Engineer: How does a nanobody grip a surface where hydrophobic side chains lie among acidic ones? The target is an acyl carrier protein from Cystobacterineae.

Target sequence: MADIVTEAVAEIRRIVREELEFEGAVEPSHDLLRDLQLDSLGLTVLAVGLENRFRVLLSEEDAQGVRTVEDLARLVAARVEAAKPDVGAHP

Starting nanobody: QWQLVESGGGLVQAGGSLRLSCTASGRSFGTGVTGWYRQTAGNEREWVAFISDGGRTKYADSVKGRFTISRDNAKNTVYLQMNSLKPEDTAVYYCARREFRPSAGFATTYWGQGTPVTVSS

Predicted complex (target, then binder):
Amino acid sequence: MADIVTEAVAEIRRIVREELEFEGAVEPSHDLLRDLQLDSLGLTVLAVGLENRFRVLLSEEDAQGVRTVEDLARLVAARVEAAKPDVGAHP
Amino acid sequence: QWQLVESGGGLVQAGGSLRLSCTASGRSFGTGVTGWYRQTAGNEREWVAFISDGGRTKYADSVKGRFTISRDNAKNTVYLQMNSLKPEDTAVYYCARREFRPSAGFATTYWGQGTPVTVSS
Repeated sequence: MADIVTEAVAEIRRIVREELEFEGAVEPSHDLLRDLQLDSLGLTVLAVGLENRFRVLLSEEDAQGVRTVEDLARLVAARVEAAKPDVGAHP
Repeated sequence: QWQLVESGGGLVQAGGSLRLSCTASGRSFGTGVTGWYRQTAGNEREWVAFISDGGRTKYADSVKGRFTISRDNAKNTVYLQMNSLKPEDTAVYYCARREFRPSAGFATTYWGQGTPVTVSS
């Protein structure tokens, strides 16, 4: 099984650097707001890119706050795991 | 909480134009964006264009130069002007509002019902 967290970190780095043109380093420990300085548009582009790449929805209901690149990557992985059952049910 | 009502979809010939409207009502819990996704048959839903609460815009590469997103604050309405339409633009278009609230997880997304657009060759 591929390491979805690792894949998500890589995709976050790609989107932030390439689509949002951020010039700094993008590391798992970096805070999305403070270190990457994302505004609502930037967060949207990031969320949309991840949703498309991993075929998930990044909506509410997660009790764990998302602050860092790694937090977001783990949310993505959790949503992929939640969608895995072979029944194919999605809203 | 947001309620989104879309209109303006339909059938149009290639090279033509359509304007989609999304009338949004609700109360914000944080900063956000409003905009459009689309979904073609057999494919994933993809974002098209967003306009932030502050007025910044972003477009998918596939629509840059042809589509324009705008907002009329007096009418609480976001518009997507779609020019030079191609058969590849055929999709169901969804209005969406995304809000970012740290205490409620990463993002909350509110969806419209979708409006079909068909571009014939």

Analyst: Every structure and binding outcome here is computed, not measured. Numbering is sequential along each chain, not by an antibody scheme. Initially, binder V33, Y37, W47, F50 and F100 cover the target's helical stretch from S40 to V48, while binder R56 pairs with target D39.

Engineer: Binder R98, in CDR3, forms a salt bridge with target E51. Is R98Y predicted to bind more strongly than the start?

Analyst: No, weaker, so the start remains the incumbent, our best design so far. The mutant has no reliable pose. This binding arrangement may depend on the charge pair.

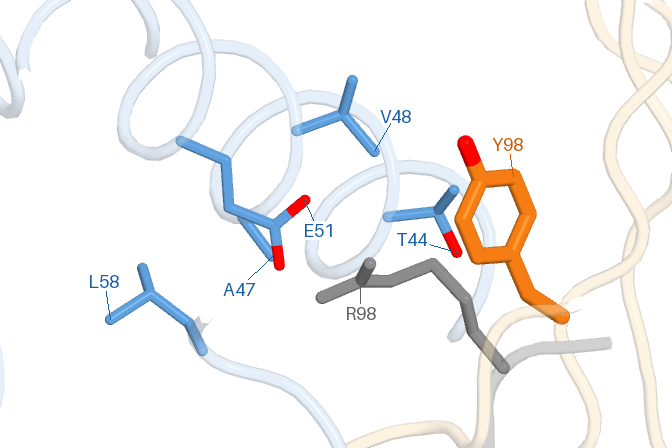
R98Y near target T44, V48 and E51, with the old side chain gray, the new one orange and target residues blue. Only one of the repeated predictions is pictured each time, with dashes for its possible hydrogen bonds; only those that persist from model to model count as bonds in the text.

Engineer: Binder F50, in CDR2, rests on target T44 and V48, while G105 in CDR3 grazes target Q64. Any predicted penalty from F50H+G105N?

Analyst: Yes, a penalty, and the pose is uncertain. Polar histidine may suit that patch less than phenylalanine, but neither mutation can be blamed alone.

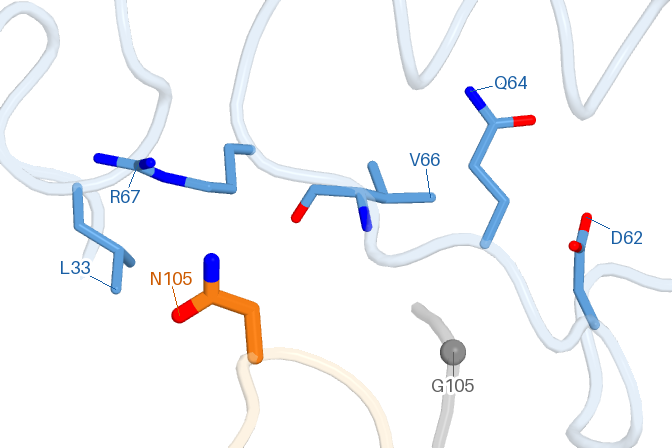
G105N, laid onto the earlier design's pose, near target L33, Q64 and V66.

Engineer: Would G105S, at that glycine beside target Q64, be expected to raise or lower binding?

Analyst: Neither; binding is likely unchanged. Serine only brushes target V66, apparently adding little, so glycine stays.

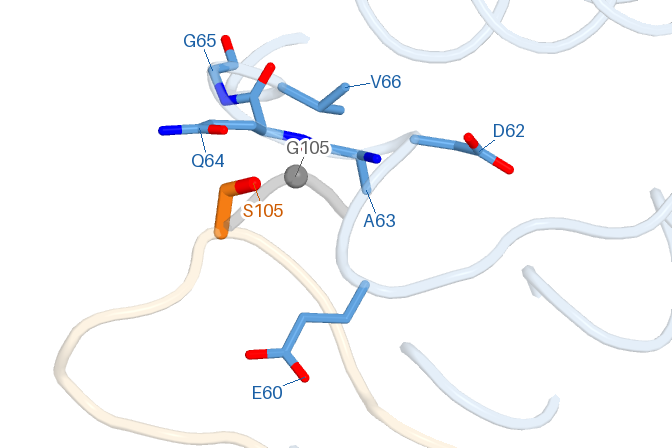
G105S near target Q64 and V66.

Engineer: Binder R98 pairs with target E51, and F106 in CDR3 nestles among target L32, L43, A47, L58 and L72. Judge R98K+F106Y: does predicted binding drop?

Analyst: Yes, it drops, and no dependable pose emerges. Lysine's shorter reach or a hydroxyl among leucines could be responsible.

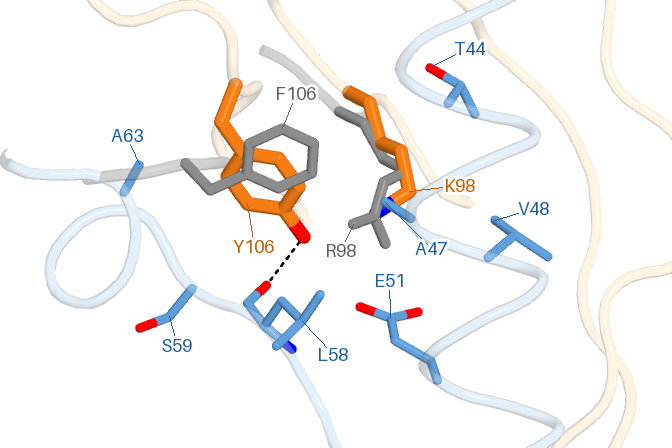
R98K+F106Y with target A47, E51 and L58.

Engineer: Binder K58, in CDR2, hydrogen-bonds to the target's E19 backbone and lies against L41 and V45. Rate K58V for predicted binding.

Analyst: Neutral, most likely, and it is not kept. Valine retains the L41 and V45 contacts, and binder F106 picks up target A63. The lost hydrogen bond seems dispensable.

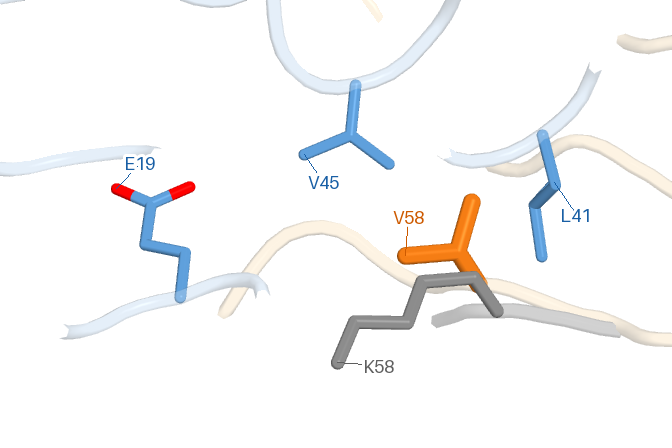
K58V with target E19, L41 and V45.

Engineer: R98E reverses the binder charge facing target E51. Is it a stronger binder than the incumbent in the predictions?

Analyst: No, weaker. It cannot be placed with confidence, but repulsion between the glutamates is a plausible cause.

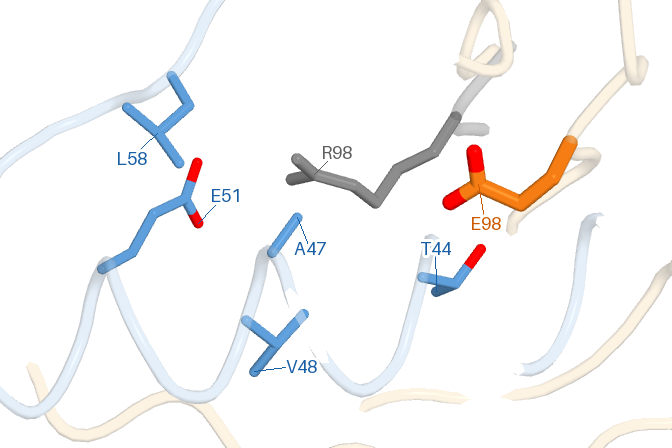
R98E near target T44 and E51.

Engineer: Binder T31, in CDR1, skims target S40, and F106 sits in the target's leucine cluster. Any predicted penalty from T31Q+F106W?

Analyst: None, and no bonus either, so the incumbent stands. Glutamine finds no stable partner, while tryptophan keeps phenylalanine's contacts and adds target V66. The larger ring seems to fit.

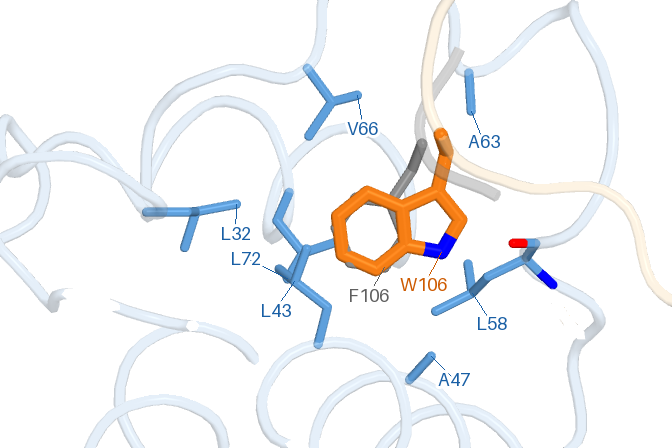
F106W among target L32, L43, L58, V66 and L72.

Engineer: Binder G105 still hardly reaches target Q64. Would G105V be expected to raise or lower binding?

Analyst: Raise it, most likely, and by a lot. This mutant becomes the incumbent. Valine settles against target L32, L33 and V66, and the pose shifts. Binder R98 trades its E51 salt bridge for a hydrogen bond to target T44, which binder F100 leaves. Binder F106 loses target A47 and gains A63 and L75. Valine probably buries hydrophobic surface that glycine, serine and asparagine cover poorly.

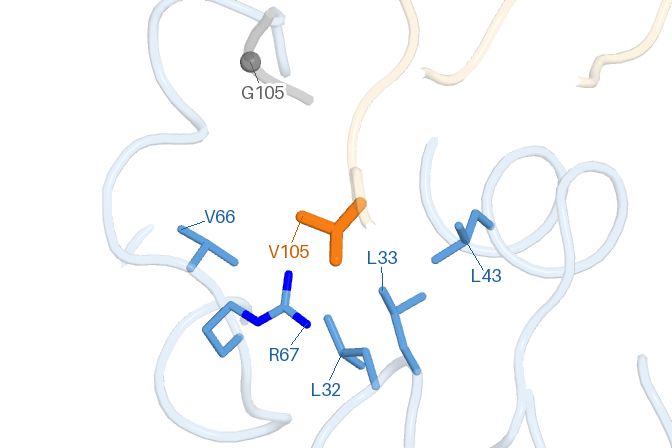
G105V near target L32, L33 and V66, with the old binder laid onto the new pose.

Engineer: Binder R101, in CDR3, makes only glancing contact with target E60. Judge R101K: does predicted binding drop?

Analyst: No, it holds steady, and arginine stays. Lysine forms a salt bridge with E60, but the cost of shedding water may offset the attraction.

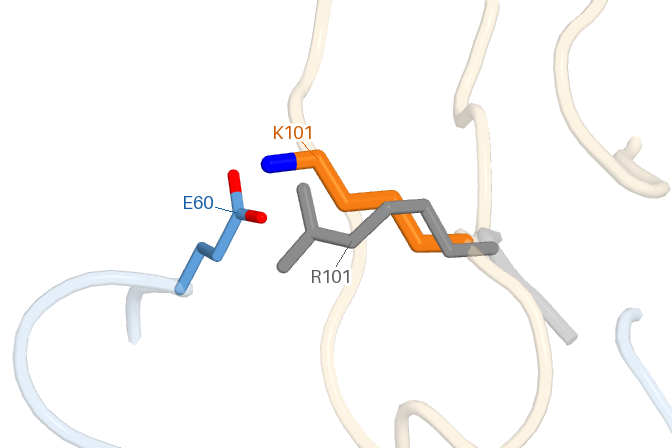
R101K beside target E60.

Engineer: Binder F106 now contacts target L58, E60, A63, V66, L72 and L75. Rate F106L for predicted binding.

Analyst: Beneficial, most likely, and it joins G105V in the incumbent. Leucine touches target L58, S59 and A63. Binder R101 now leans on target E60, and binder A107 makes a backbone-to-backbone hydrogen bond with that glutamate. The smaller side chain may let the loop lie closer.

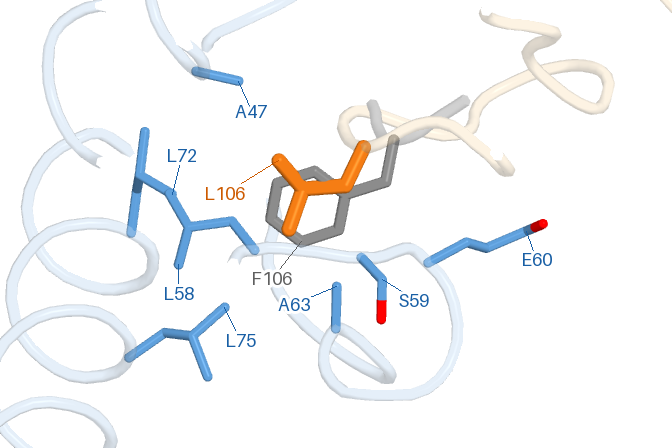
F106L with target L58, S59, E60 and A63.

Engineer: Binder S103, in CDR3, has a backbone hydrogen bond to target R67. Is S103G predicted to be stronger than the incumbent?

Analyst: No, equivalent, so serine stays. Glycine loses the bond and merely grazes target L33, suggesting that the bond contributes little.

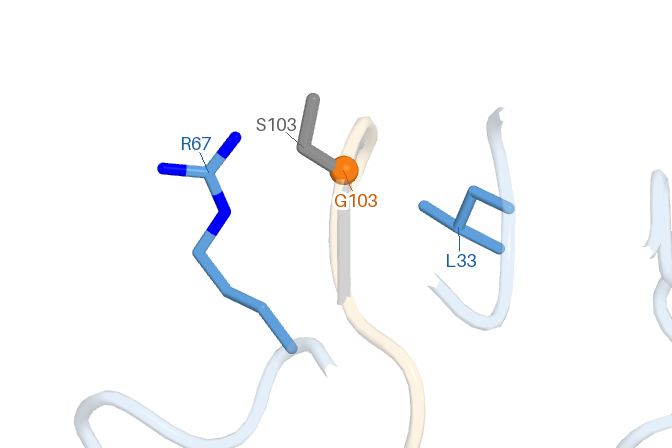
S103G near target L33 and R67.

Engineer: Binder R98 now rests against target T44 and hydrogen-bonds to it. Any predicted penalty from R98Y in this setting?

Analyst: None, and no bonus either, so it is not adopted. Tyrosine lies on target T44 and V48, while binder F50 exchanges target V48 for L41. The same mutation probably hurts the starting design because there it removes a salt bridge, which this pose already lacks.

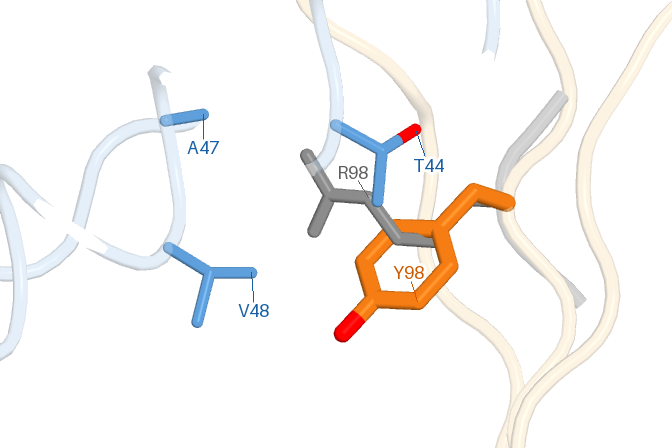
R98Y with target T44, A47 and V48.

Engineer: Binder F100, in CDR3, covers target S40 and L43, and S103 bonds to target R67. Would F100Q+S103V be expected to raise or lower binding?

Analyst: Lower it, most likely. Glutamine scarcely reaches S40 and L43, valine only skims target L33 and R67, and binder A107 loses its bond to target E60. Losing the ring is a plausible cause, though the pair does not isolate it.

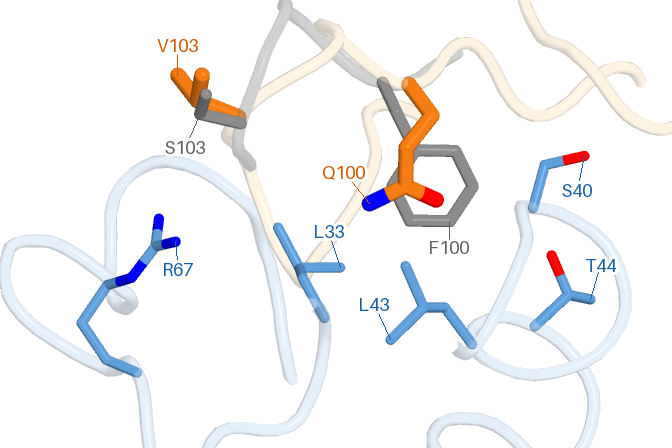
F100Q+S103V near target L33, S40, L43 and R67.

Engineer: Judge F100P, which replaces only that ring over target S40 and L43: does predicted binding drop?

Analyst: Yes, it drops steeply. Proline keeps just a faint contact with S40, and the bond between binder A107 and target E60 again disappears. Proline probably both removes packing and distorts the loop.

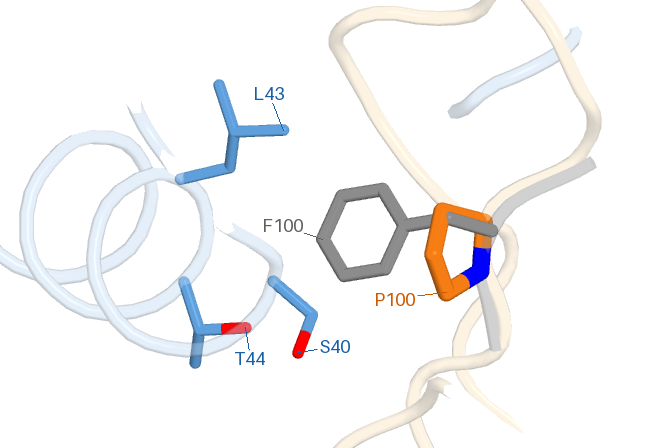
F100P near target S40, L43 and T44.

Engineer: Binder K58 still meets the target's E19 backbone, L41 and V45. Rate K58A for predicted binding.

Analyst: Neutral, most likely, so lysine stays. Alanine keeps only L41, and binder F50 loses target V48. As with valine, the long charged side chain appears unnecessary.

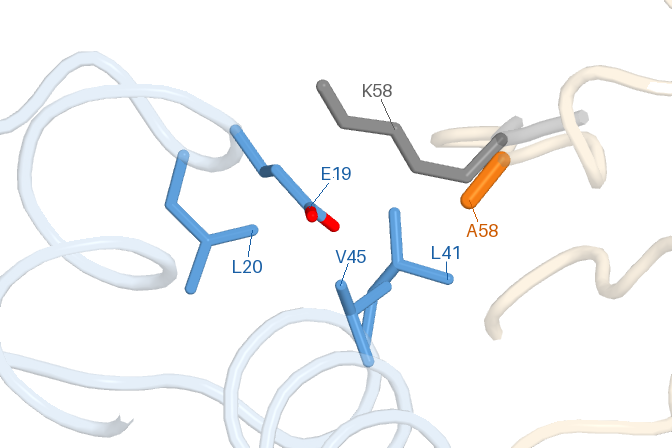
K58A with target E19, L41 and V45.

Engineer: F100L swaps the binder's ring on target S40 and L43 for an aliphatic group. Is this mutant predicted to be stronger than the incumbent?

Analyst: No, weaker. Leucine keeps those partners and binder V105 gains target L43, but binder S103 loses its bond to target R67. Since S103G sheds that bond harmlessly, the likelier reason is that a broad, flat ring fits better here.

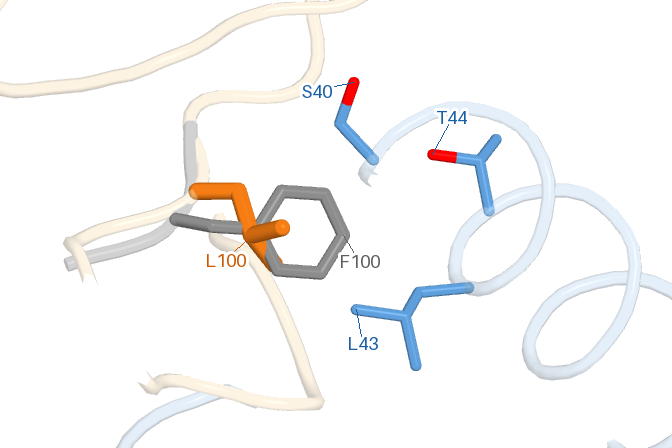
F100L near target S40, L43 and T44.

Engineer: Binder R101 now lies along target E60 and forms a salt bridge with it. Any predicted penalty from R101N?

Analyst: None, and no bonus either; arginine remains. Asparagine stays against E60 and hydrogen-bonds to it, so a neutral polar partner seems sufficient.

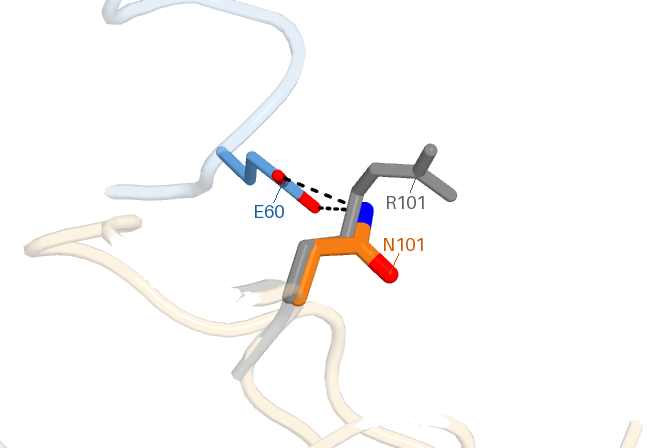
R101N beside target E60.

Engineer: Binder A107, in CDR3, bonds backbone to backbone with target E60. Would A107E be expected to raise or lower binding?

Analyst: Lower it, most likely, and sharply. The backbone bond survives, so the contacts do not explain the loss. Repulsion from E60 is a reasonable inference.

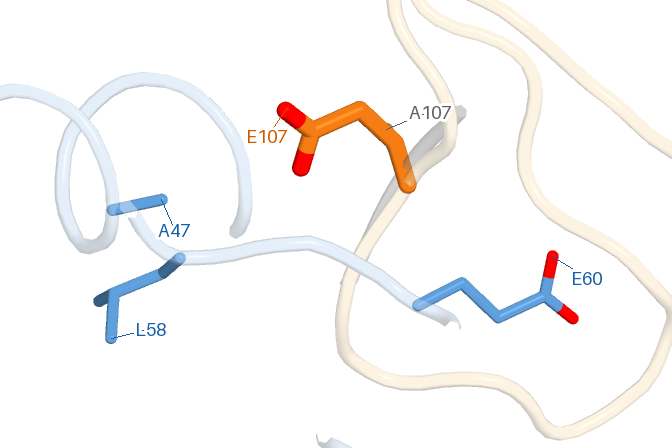
A107E near target A47, L58 and E60.

Engineer: Binder T57, in CDR2, brushes target L41, while R98 contacts and hydrogen-bonds to target T44. Judge T57I+R98H: does predicted binding drop?

Analyst: No, it climbs, and both mutations are kept. Isoleucine still only brushes L41, and histidine rests on T44 without the hydrogen bond. Binder F50 moves from target V48 to L41 and V45, binder K58 leaves V45, and binder S103 loses its bond to target R67. Repacking along the helix may explain the gain, but neither mutation earns the credit alone.

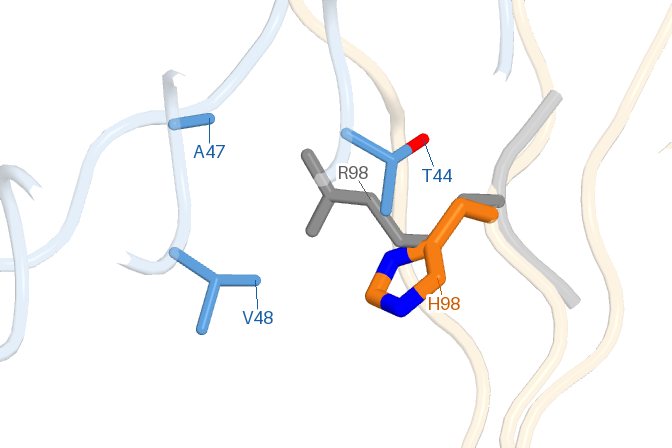
R98H with target T44, A47 and V48.

Engineer: Which design ranks highest overall?

Analyst: The one carrying T57I+R98H+G105V+F106L. It is predicted to bind far better than the start, with a confidently modelled interface.

Final sequence: QWQLVESGGGLVQAGGSLRLSCTASGRSFGTGVTGWYRQTAGNEREWVAFISDGGRIKYADSVKGRFTISRDNAKNTVYLQMNSLKPEDTAVYYCARHEFRPSAVLATTYWGQGTPVTVSS

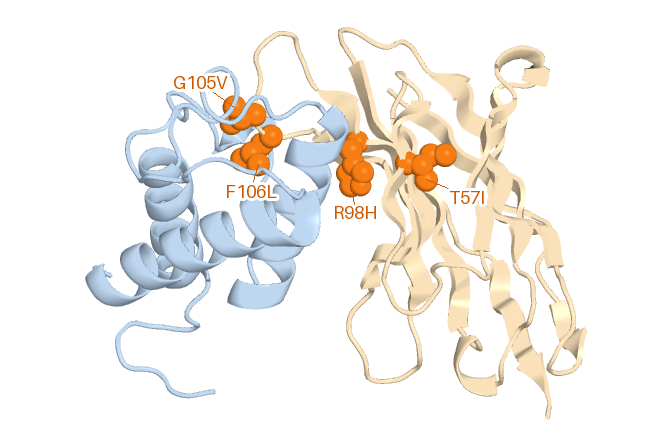
The final complex, with the target pale blue, the binder pale orange and the side chains that differ from the start as orange spheres.

Engineer: What does this target want from a binder?

Analyst: The predictions favor a CDR3 with well-fitted hydrophobic side chains: phenylalanine at 100 over target S40 and L43, valine at 105 against target L32, L33 and V66, and leucine rather than phenylalanine at 106 beside target L58 and A63. They favor alanine over glutamate at 107, whose backbone meets target E60, and isoleucine at 57 together with histidine at 98.

Binder V33, W47 and F50 cover the target helix, flanked by salt bridges from binder R56 to target D39 and binder E44 to target R55, though none of these is varied alone. Binder positions 58, 101 and 103 tolerate the single substitutions tried.

The predictions argue against replacing binder F100, especially with proline, and against placing a glutamate near the target's own. They also suggest judging each polar contact in its current pose, since binder R98 looks important while paired with target E51 and replaceable afterward.